# Substitutions in a nanobody directed at an acyl carrier protein

The target is an acyl carrier protein from Actinomycetota.

Target sequence: MATTTITRENVEARVVETIAELGPDPAAVTPDATFESLDVDSLDLVELTQVVEDEFGVAIPSEDAVKLKTVGDAIEYVVAHGS

Starting nanobody, numbered sequentially along the chain: QVQLVESGGGLVQAGGSLRLSCAASGSDASILAVGWYRQAPGKQREVVATSLDEDFTMYADSVKGRFTISRDNDKNTVDLQMNNLKPEDTADYYCRALVRTYRDPNSKYWGQGTQVTVSS

Predicted complex (target, then binder):
């Protein structure tokens, strides 16, 4: 089966949904929000990378994942590295 | 379904060593990422060491050069070797892991903790 088409809108929707499932208030999960402010730790970030890879086929190595500071950084990474 | 069990804690003299182990139960459990955390009485829980994949580890500044995290795929365990222990390392130590099994492709679990006491 083909992976989901990569658009900023699709990526944003899935990333925000995934982060909200980790516990944060969905209203607080905005592109400007930092992972620190949302209590998203490095293991949570690795979990997000697995969801993204499964959905969009974009791998995010752990060394890159820990450099992402905001929700928007994660979205941009996936869009920029999408084929 | 998956349980993480810590072991290896105890009482040790300052300057001594302990090796903590975190074992994941389940014949098909696979540890994707793991972290060791600690909480001293009256303090917030803090990260000590993480292994986010086989080749990427991070350590708190307070333990760099003294602690080493390692994986043992044969035992399906993740260990924390603690050398040159100091009284300020006294805490309850916890592991947390992102685990994949056949039924649960991505789930996070906490262990129940193991106590480390370092006497002066």
């Amino acid at each position: 089966m083909a992976t989901t088409t990569i658009t900023r809108e699709n990526v944003e929707a899935r990333v925000v949904e995934t982060i909200a499932e980790l516990g944060p208030d969905p209203a607080a999960v905005t592109p400007d929000a930092t992972f620190e402010s949302l209590d998203v730790d490095s293991l949570d970030l690795v979990e997000l990378t697995q969801v993204v890879e499964d959905e969009f086929g974009v791998a995010i190595p752990s060394e890159d994942a820990v450099k992402l500071k905001t929700v928007g950084d994660a979205i941009e990474y996936v869009v920029a590295h999408g084929s | 379904q998956v349980q993480l069990v810590e072991s290896g804690g105890g009482l040790v003299q300052a300057g001594g060593s302990l090796r903590l182990s975190c074992a994941a139960s389940g014949s098909d459990a696979s540890i994707l990422a793991v972290g060791w955390y600690r909480q001293a009485p009256g303090k917030q829980r803090e990260v000590v060491a993480t292994s986010l994949d086989e080749d990427f580890t991070m350590y708190a500044d307070s333990v760099k050069g003294r602690f080493t995290i390692s994986r043992d795929n044969d035992k399906n365990t993740v260990d924390l070797q603690m050398n040159n222990l100091k009284p300020e390392d006294t805490a309850d130590y916890y592991c947390r892991a992102l685990v994949r099994t056949y039924r649960d492709p991505n789930s996070k679990y906490w262990g129940q903790g193991t106590q480390v006491t370092v006497s002066s």

All structures and effects described here are computational predictions, not measurements.

(1) The starting nanobody is the first reference. D55Y replaces a CDR2 aspartate that has no lasting contact with the target. Predicted binding is essentially unchanged, and the substitution is not kept. The tyrosine also finds no steady partner, which may be why losing the charge matters so little.

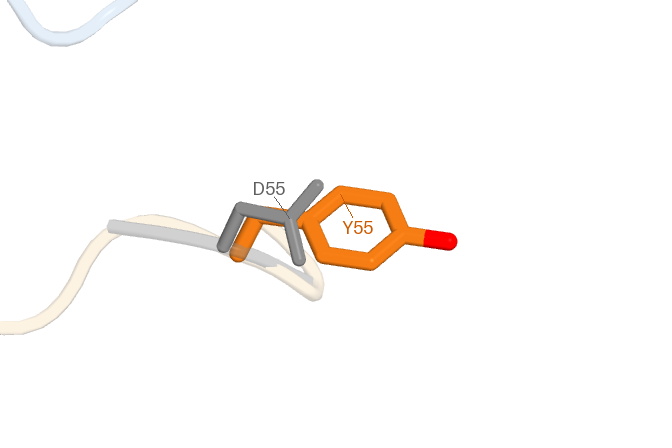
D55Y, with the old side chain in gray and the new in orange; target residues, blue in the close-ups, are too distant to appear here. These views use one predicted model apiece and draw its polar contacts as dashes; some don't hold up in repeat predictions, and the text doesn't count them.

(2) The next variant combines D55Y with F56L in CDR2 and N106L in CDR3. F56 rests against target S62, E63 and V66, and N106 against target Q50. Predicted binding is stronger, and this variant becomes the reference. L56 retains S62 and V66, L106 still meets Q50, and Y55 remains free, while binder L52 loses contact with S62. Leucine plausibly suits the nonpolar V66 and the methylene groups of Q50, but no single substitution can be credited.

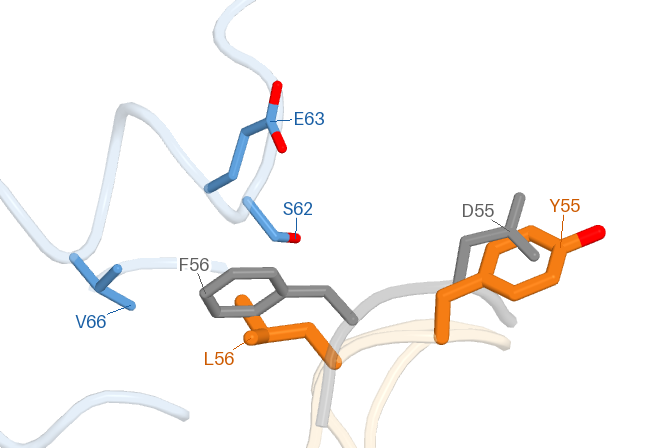
F56L and D55Y, with target S62, E63 and V66.

(3) K108S shortens a CDR3 lysine that lies against target L43 and E47 and forms salt bridges with D44 and E47. The predicted effect is neutral, so the lysine stays. S108 only grazes E47, but binder R96 now pairs with target D41 and D44, which may compensate. Binder A33 also shifts from target V46 to L43.

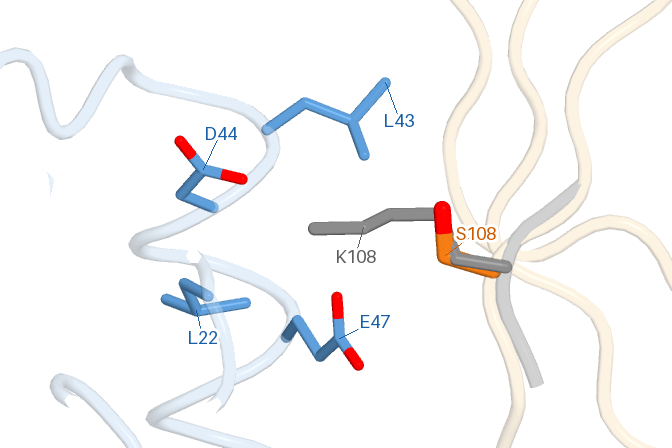
K108S, with target L22, L43, D44 and E47.

(4) L106P puts proline in place of the CDR3 leucine that touches target Q50. By the model, binding is about as likely as before, and the reference stands. Proline keeps the Q50 contact, suggesting that its nonpolar ring can do the work of leucine and that the loop tolerates a constrained backbone.

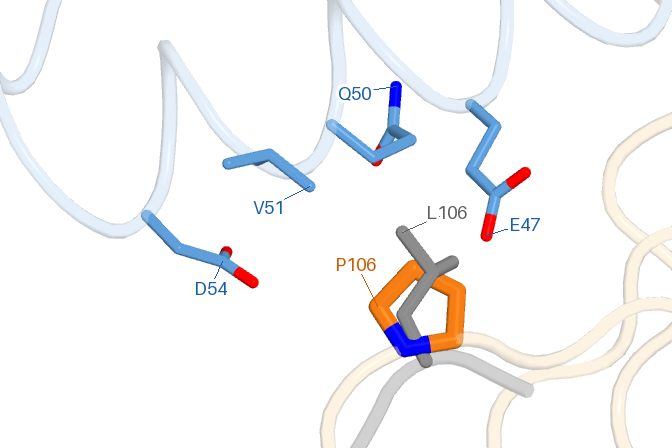
L106P, with target E47, Q50, V51 and D54.

(5) L106V exchanges the same leucine beside target Q50 for a shorter, branched residue. Predicted binding holds level, and leucine is retained. Valine also reaches Q50, so the exact shape of the nonpolar group seems unimportant.

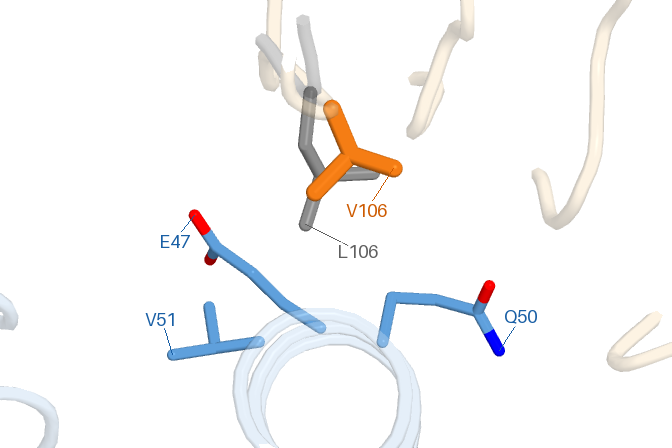
L106V, with target E47, Q50 and V51.

(6) L106S places a small polar side chain where leucine meets target Q50. The substitution is predicted to diminish binding and is dropped. Serine loses Q50 and only brushes target E47. Taken with proline and valine, this suggests that the position needs enough hydrocarbon surface to lie against the glutamine.

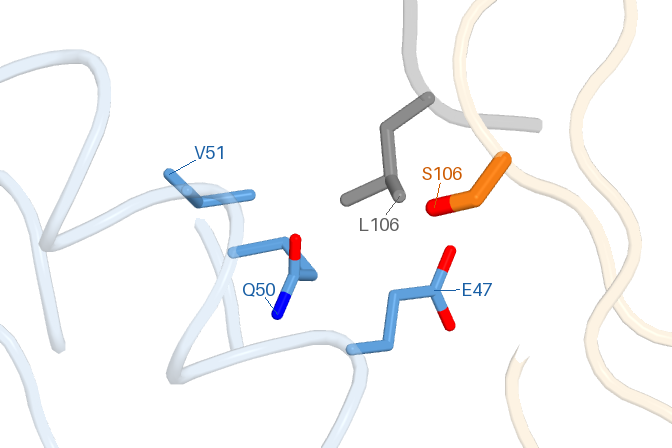
L106S, with target E47, Q50 and V51.

(7) A33I in CDR1 is combined with R100H and L106S in CDR3. In the reference, A33 touches target V46, L106 touches target Q50, and R100 makes a hydrogen bond to Q50 and a salt bridge to target D54. The variant is far less likely to bind, by the model, and is discarded. It cannot be placed reliably on the target, so its contacts are unknown. Crowding by isoleucine or loss of the arginine could add to the cost of L106S, but their shares cannot be separated.

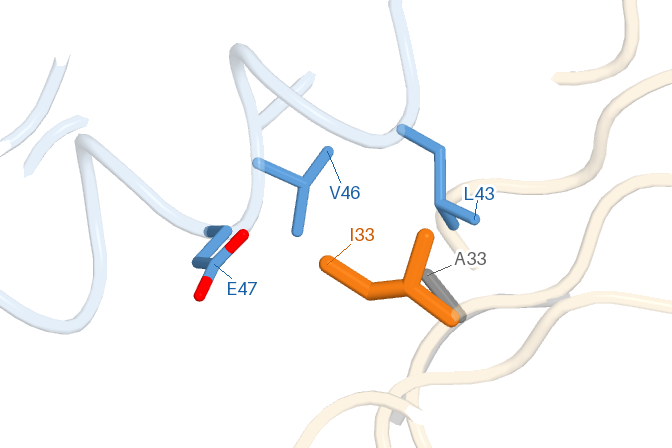
A33I, with the variant superimposed on the reference pose beside target L43, V46 and E47.

(8) This variant joins D53T in CDR2 to R96Y and R100E in CDR3. D53 hydrogen-bonds to target S62, R96 leans on target L43, and R100 engages target Q50 and D54. The predicted effect is negative, and none is kept. T53 makes only glancing contact with target S62 and E63, Y96 retains L43, and E100 has no steady partner. Binder T50, L56 and L98 gain packing contacts, but K108 loses its salt bridge to target D44. Replacing arginines and adding a glutamate probably suits this acidic surface poorly, though the substitutions are not isolated.

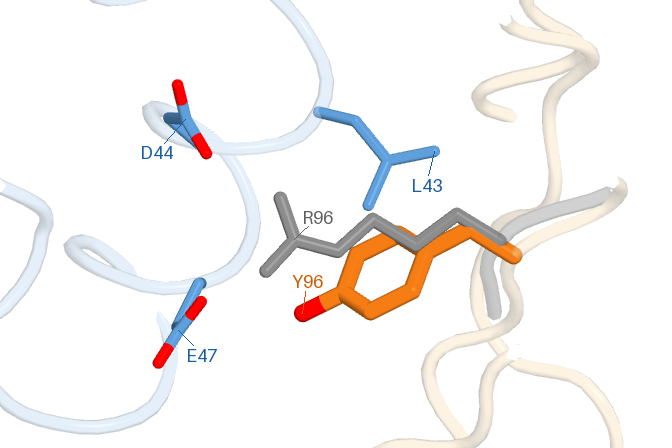
R96Y, with target L43, D44 and E47.

(9) D28I replaces a CDR1 aspartate that makes no persistent target contact. The substitution is predicted to stabilize the complex and enters the reference. Isoleucine has no steady partner either, and binder R96 eases away from target L43, so the contacts do not explain the gain. One possibility is that removing a negative charge reduces long-range repulsion from the acidic target, although D55Y alone shows no such benefit.

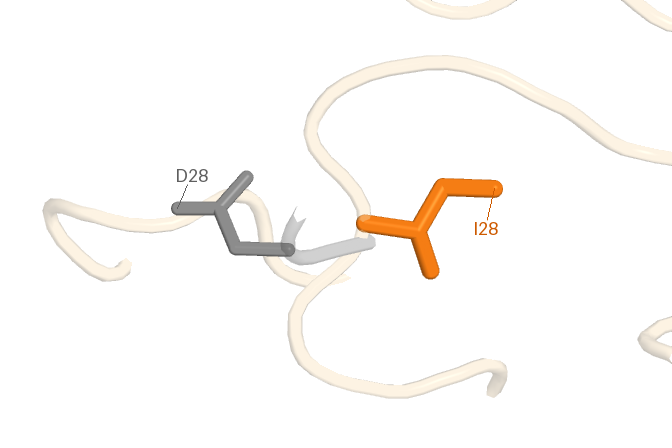
D28I, with no target residue near enough to be drawn.

(10) R96F puts an aromatic ring in place of the CDR3 arginine, which now only skims target L43 and D44. Predicted binding is much weaker, and arginine stays. F96 sits against L43 and binder V47 gains contact with target D41, but framework Y37 loses its hydrogen bond to D41 and binder A33 parts from target V46. The ring probably disturbs its neighbors while removing a positive charge near the target's aspartates. A residue with little direct contact can still matter.

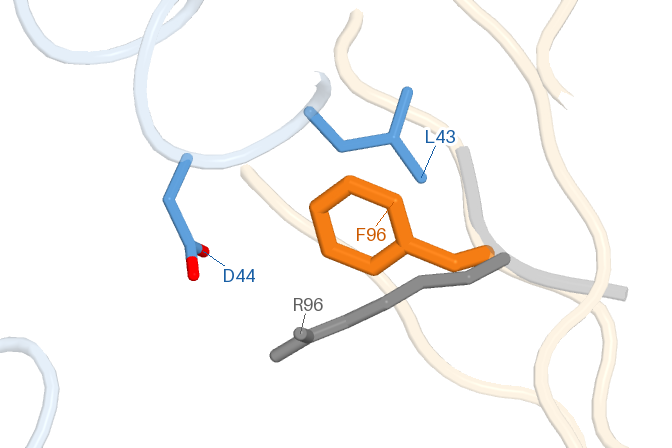
R96F, with target L43 and D44.

(11) R100S shortens the CDR3 arginine that hydrogen-bonds to target Q50 and pairs with target D54. This is predicted to destabilize the complex, so the reference is unchanged. Serine holds no target residue, binder L32 loses Q50, and binder K108 loses its bridge to target D44. New contacts from binder A33 and R96 to target L43 do not make up the difference. Arginine's reach and positive charge both appear useful here.

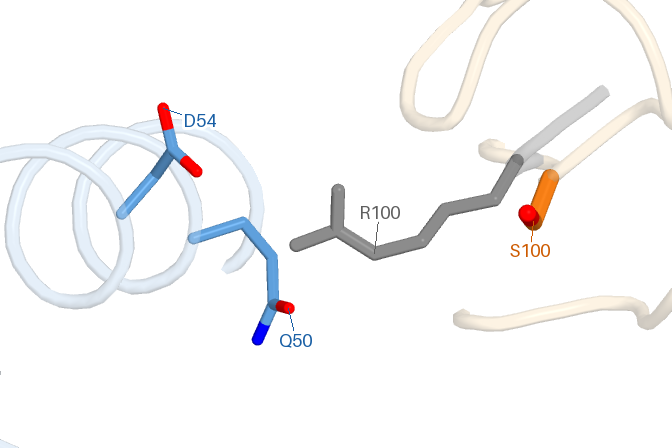
R100S, with target Q50 and D54.

(12) M58L alters a CDR2 methionine that rests on target V66. The substitution is predicted to boost binding and is carried forward. L58 only lightly touches target S42 and V66, and binder T50 loses a hydrogen bond to S42, so the contacts leave the improvement unexplained. Leucine is less flexible than methionine and may cost less to hold in place.

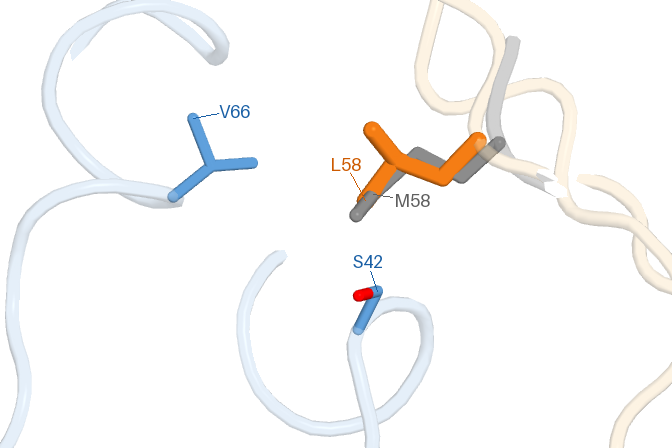
M58L, with target S42 and V66.

(13) D53S changes the CDR2 aspartate that hydrogen-bonds to target S62. Predicted binding is weaker, and aspartate is retained. Serine makes only marginal contact with S62, much as threonine does in variant 8. The carboxylate probably accepts a hydrogen bond at a distance that these shorter hydroxyl side chains cannot span.

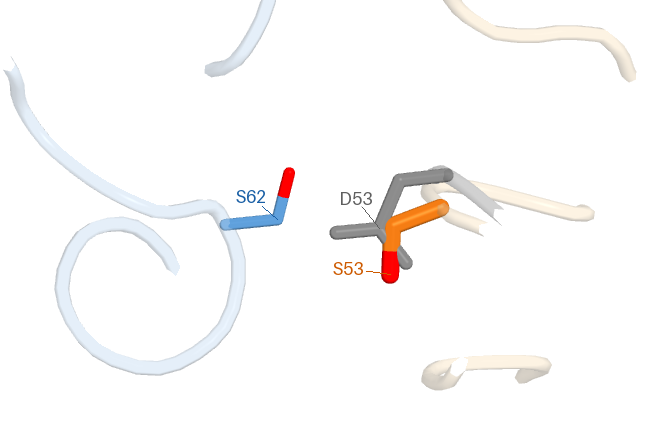
D53S, with target S62.

(14) E54D removes a methylene group from a CDR2 glutamate with no stable target contact. The predicted effect is negative, and the variant is set aside. The new aspartate has the same charge and likewise lacks a partner, so the contacts offer no explanation. A change in the loop's preferred shape is one possibility.

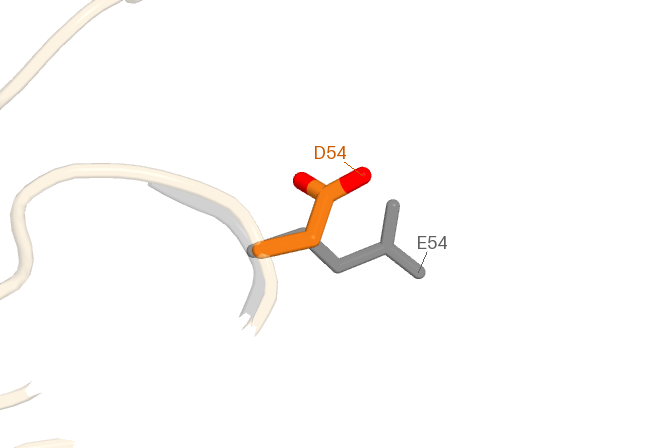
E54D, with no target residue close enough to appear.

(15) K108S is now made in a reference that includes D28I and M58L. The lysine still lies along target L43 and E47 and bridges to D44 and E47. This time the substitution is predicted to diminish binding, and it is not kept. S108 scarcely reaches L43 and E47, and binder A33 again trades target V46 for L43. Binder R96 gains a salt bridge to target D41 but, unlike in variant 3, none to D44. Less complete compensation may explain why the same substitution fares differently in this background.

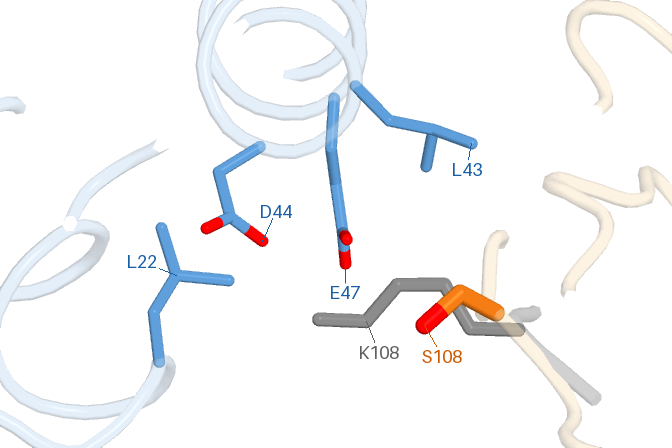
K108S in the later reference, with target L22, L43, D44 and E47.

(16) S107G removes the side chain of a CDR3 serine that has no regular partner on the target. Predicted binding is about the same, and serine stays. Glycine makes no steady contact either, suggesting that the hydroxyl contributes little and the added flexibility is tolerated.

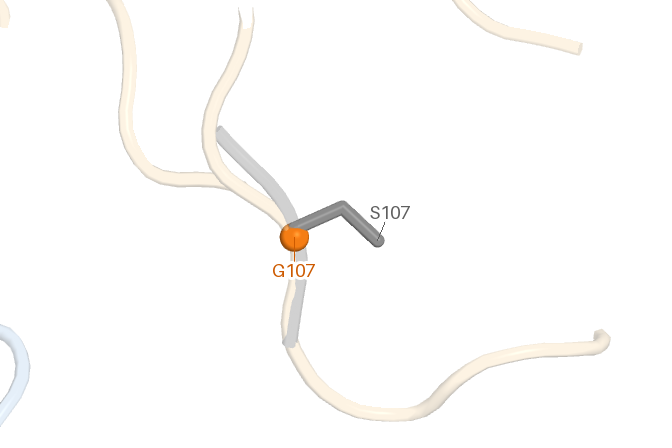
S107G, with no target residue within drawing distance.

(17) K108H introduces an imidazole ring in place of the lysine that touches target L43 and pairs with D44 and E47. By the model, the variant is less likely to bind, and the reference stands. H108 hydrogen-bonds to E47 but loses the lysine's packing and salt bridges, while binder R96 pairs with target D41. Histidine, shorter and mostly uncharged at neutral pH, is probably a poor match for these carboxylates.

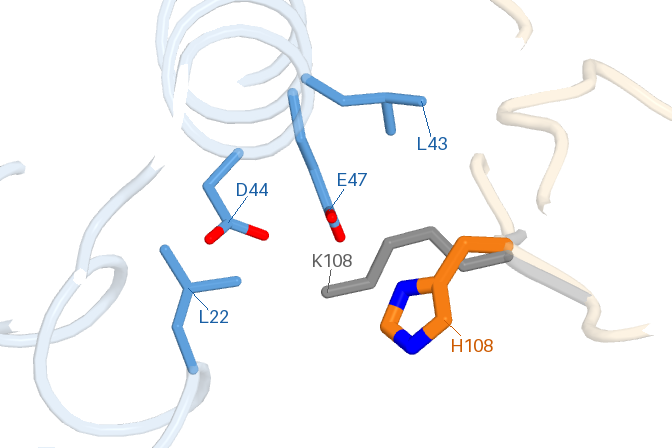
K108H, with target L22, L43, D44 and E47.

(18) K108Y places tyrosine where the same lysine meets target L43, D44 and E47. The predicted effect is strongly negative, and lysine is retained. Y108 lies against L43 and E47 and hydrogen-bonds to D44, E47 and the backbone of L43 and D44. Elsewhere, binder A33 gains contact with L43, but binder D53 loses its hydrogen bond to target S62. Neutral hydrogen bonds apparently cannot replace charge pairing here, and the bulky ring may shift the fit of CDR2.

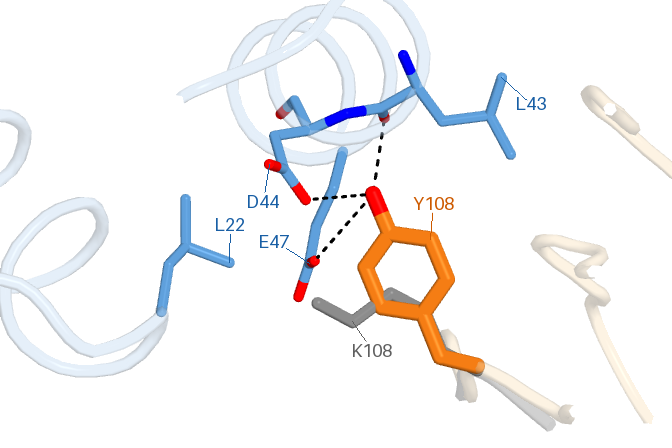
K108Y, with target L22, L43, D44 and E47.

The best design is variant 12, which carries D28I, D55Y, F56L, M58L and N106L. Its predicted binding is much stronger than that of the starting nanobody, and its interface is modelled with confidence.

Final sequence: QVQLVESGGGLVQAGGSLRLSCAASGSIASILAVGWYRQAPGKQREVVATSLDEYLTLYADSVKGRFTISRDNDKNTVDLQMNNLKPEDTADYYCRALVRTYRDPLSKYWGQGTQVTVSS

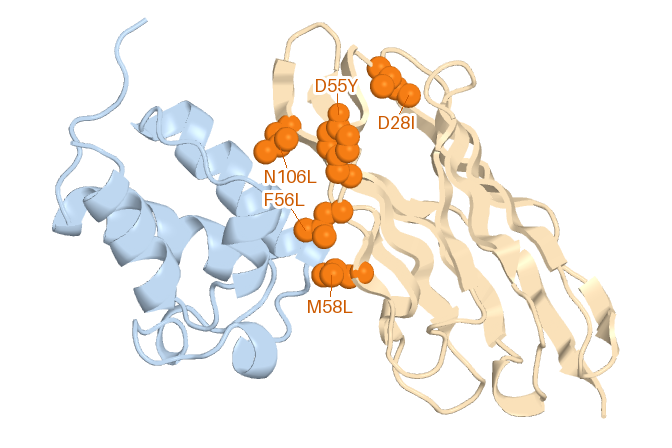
The final complex, with the target in pale blue, the binder in pale orange and the side chains that differ from the start as orange spheres.

The predictions favor a binder that meets this acidic target with long, positive CDR3 side chains: K108 for target D44 and E47, R100 for target Q50 and D54, and R96 near target D44. They also favor keeping the hydrogen bonds from binder Y37 to target D41 and from binder D53 to target S62. Modest nonpolar side chains supply the packing, with binder A33, L52 and L98 around target V46, binder L56 on target V66, and binder L32 and L106 on target Q50. Proline or valine serves about as well at 106. Binder I28, E54 and L58 are preferred to the alternatives tried, for reasons the contacts do not reveal.

The predictions argue against aromatic rings at binder positions 96 and 108, loss of positive charge at 96, 100 or 108, and serine at 53 or 106. Added contacts are no guarantee of stronger predicted binding, particularly when they come at the expense of charge pairing.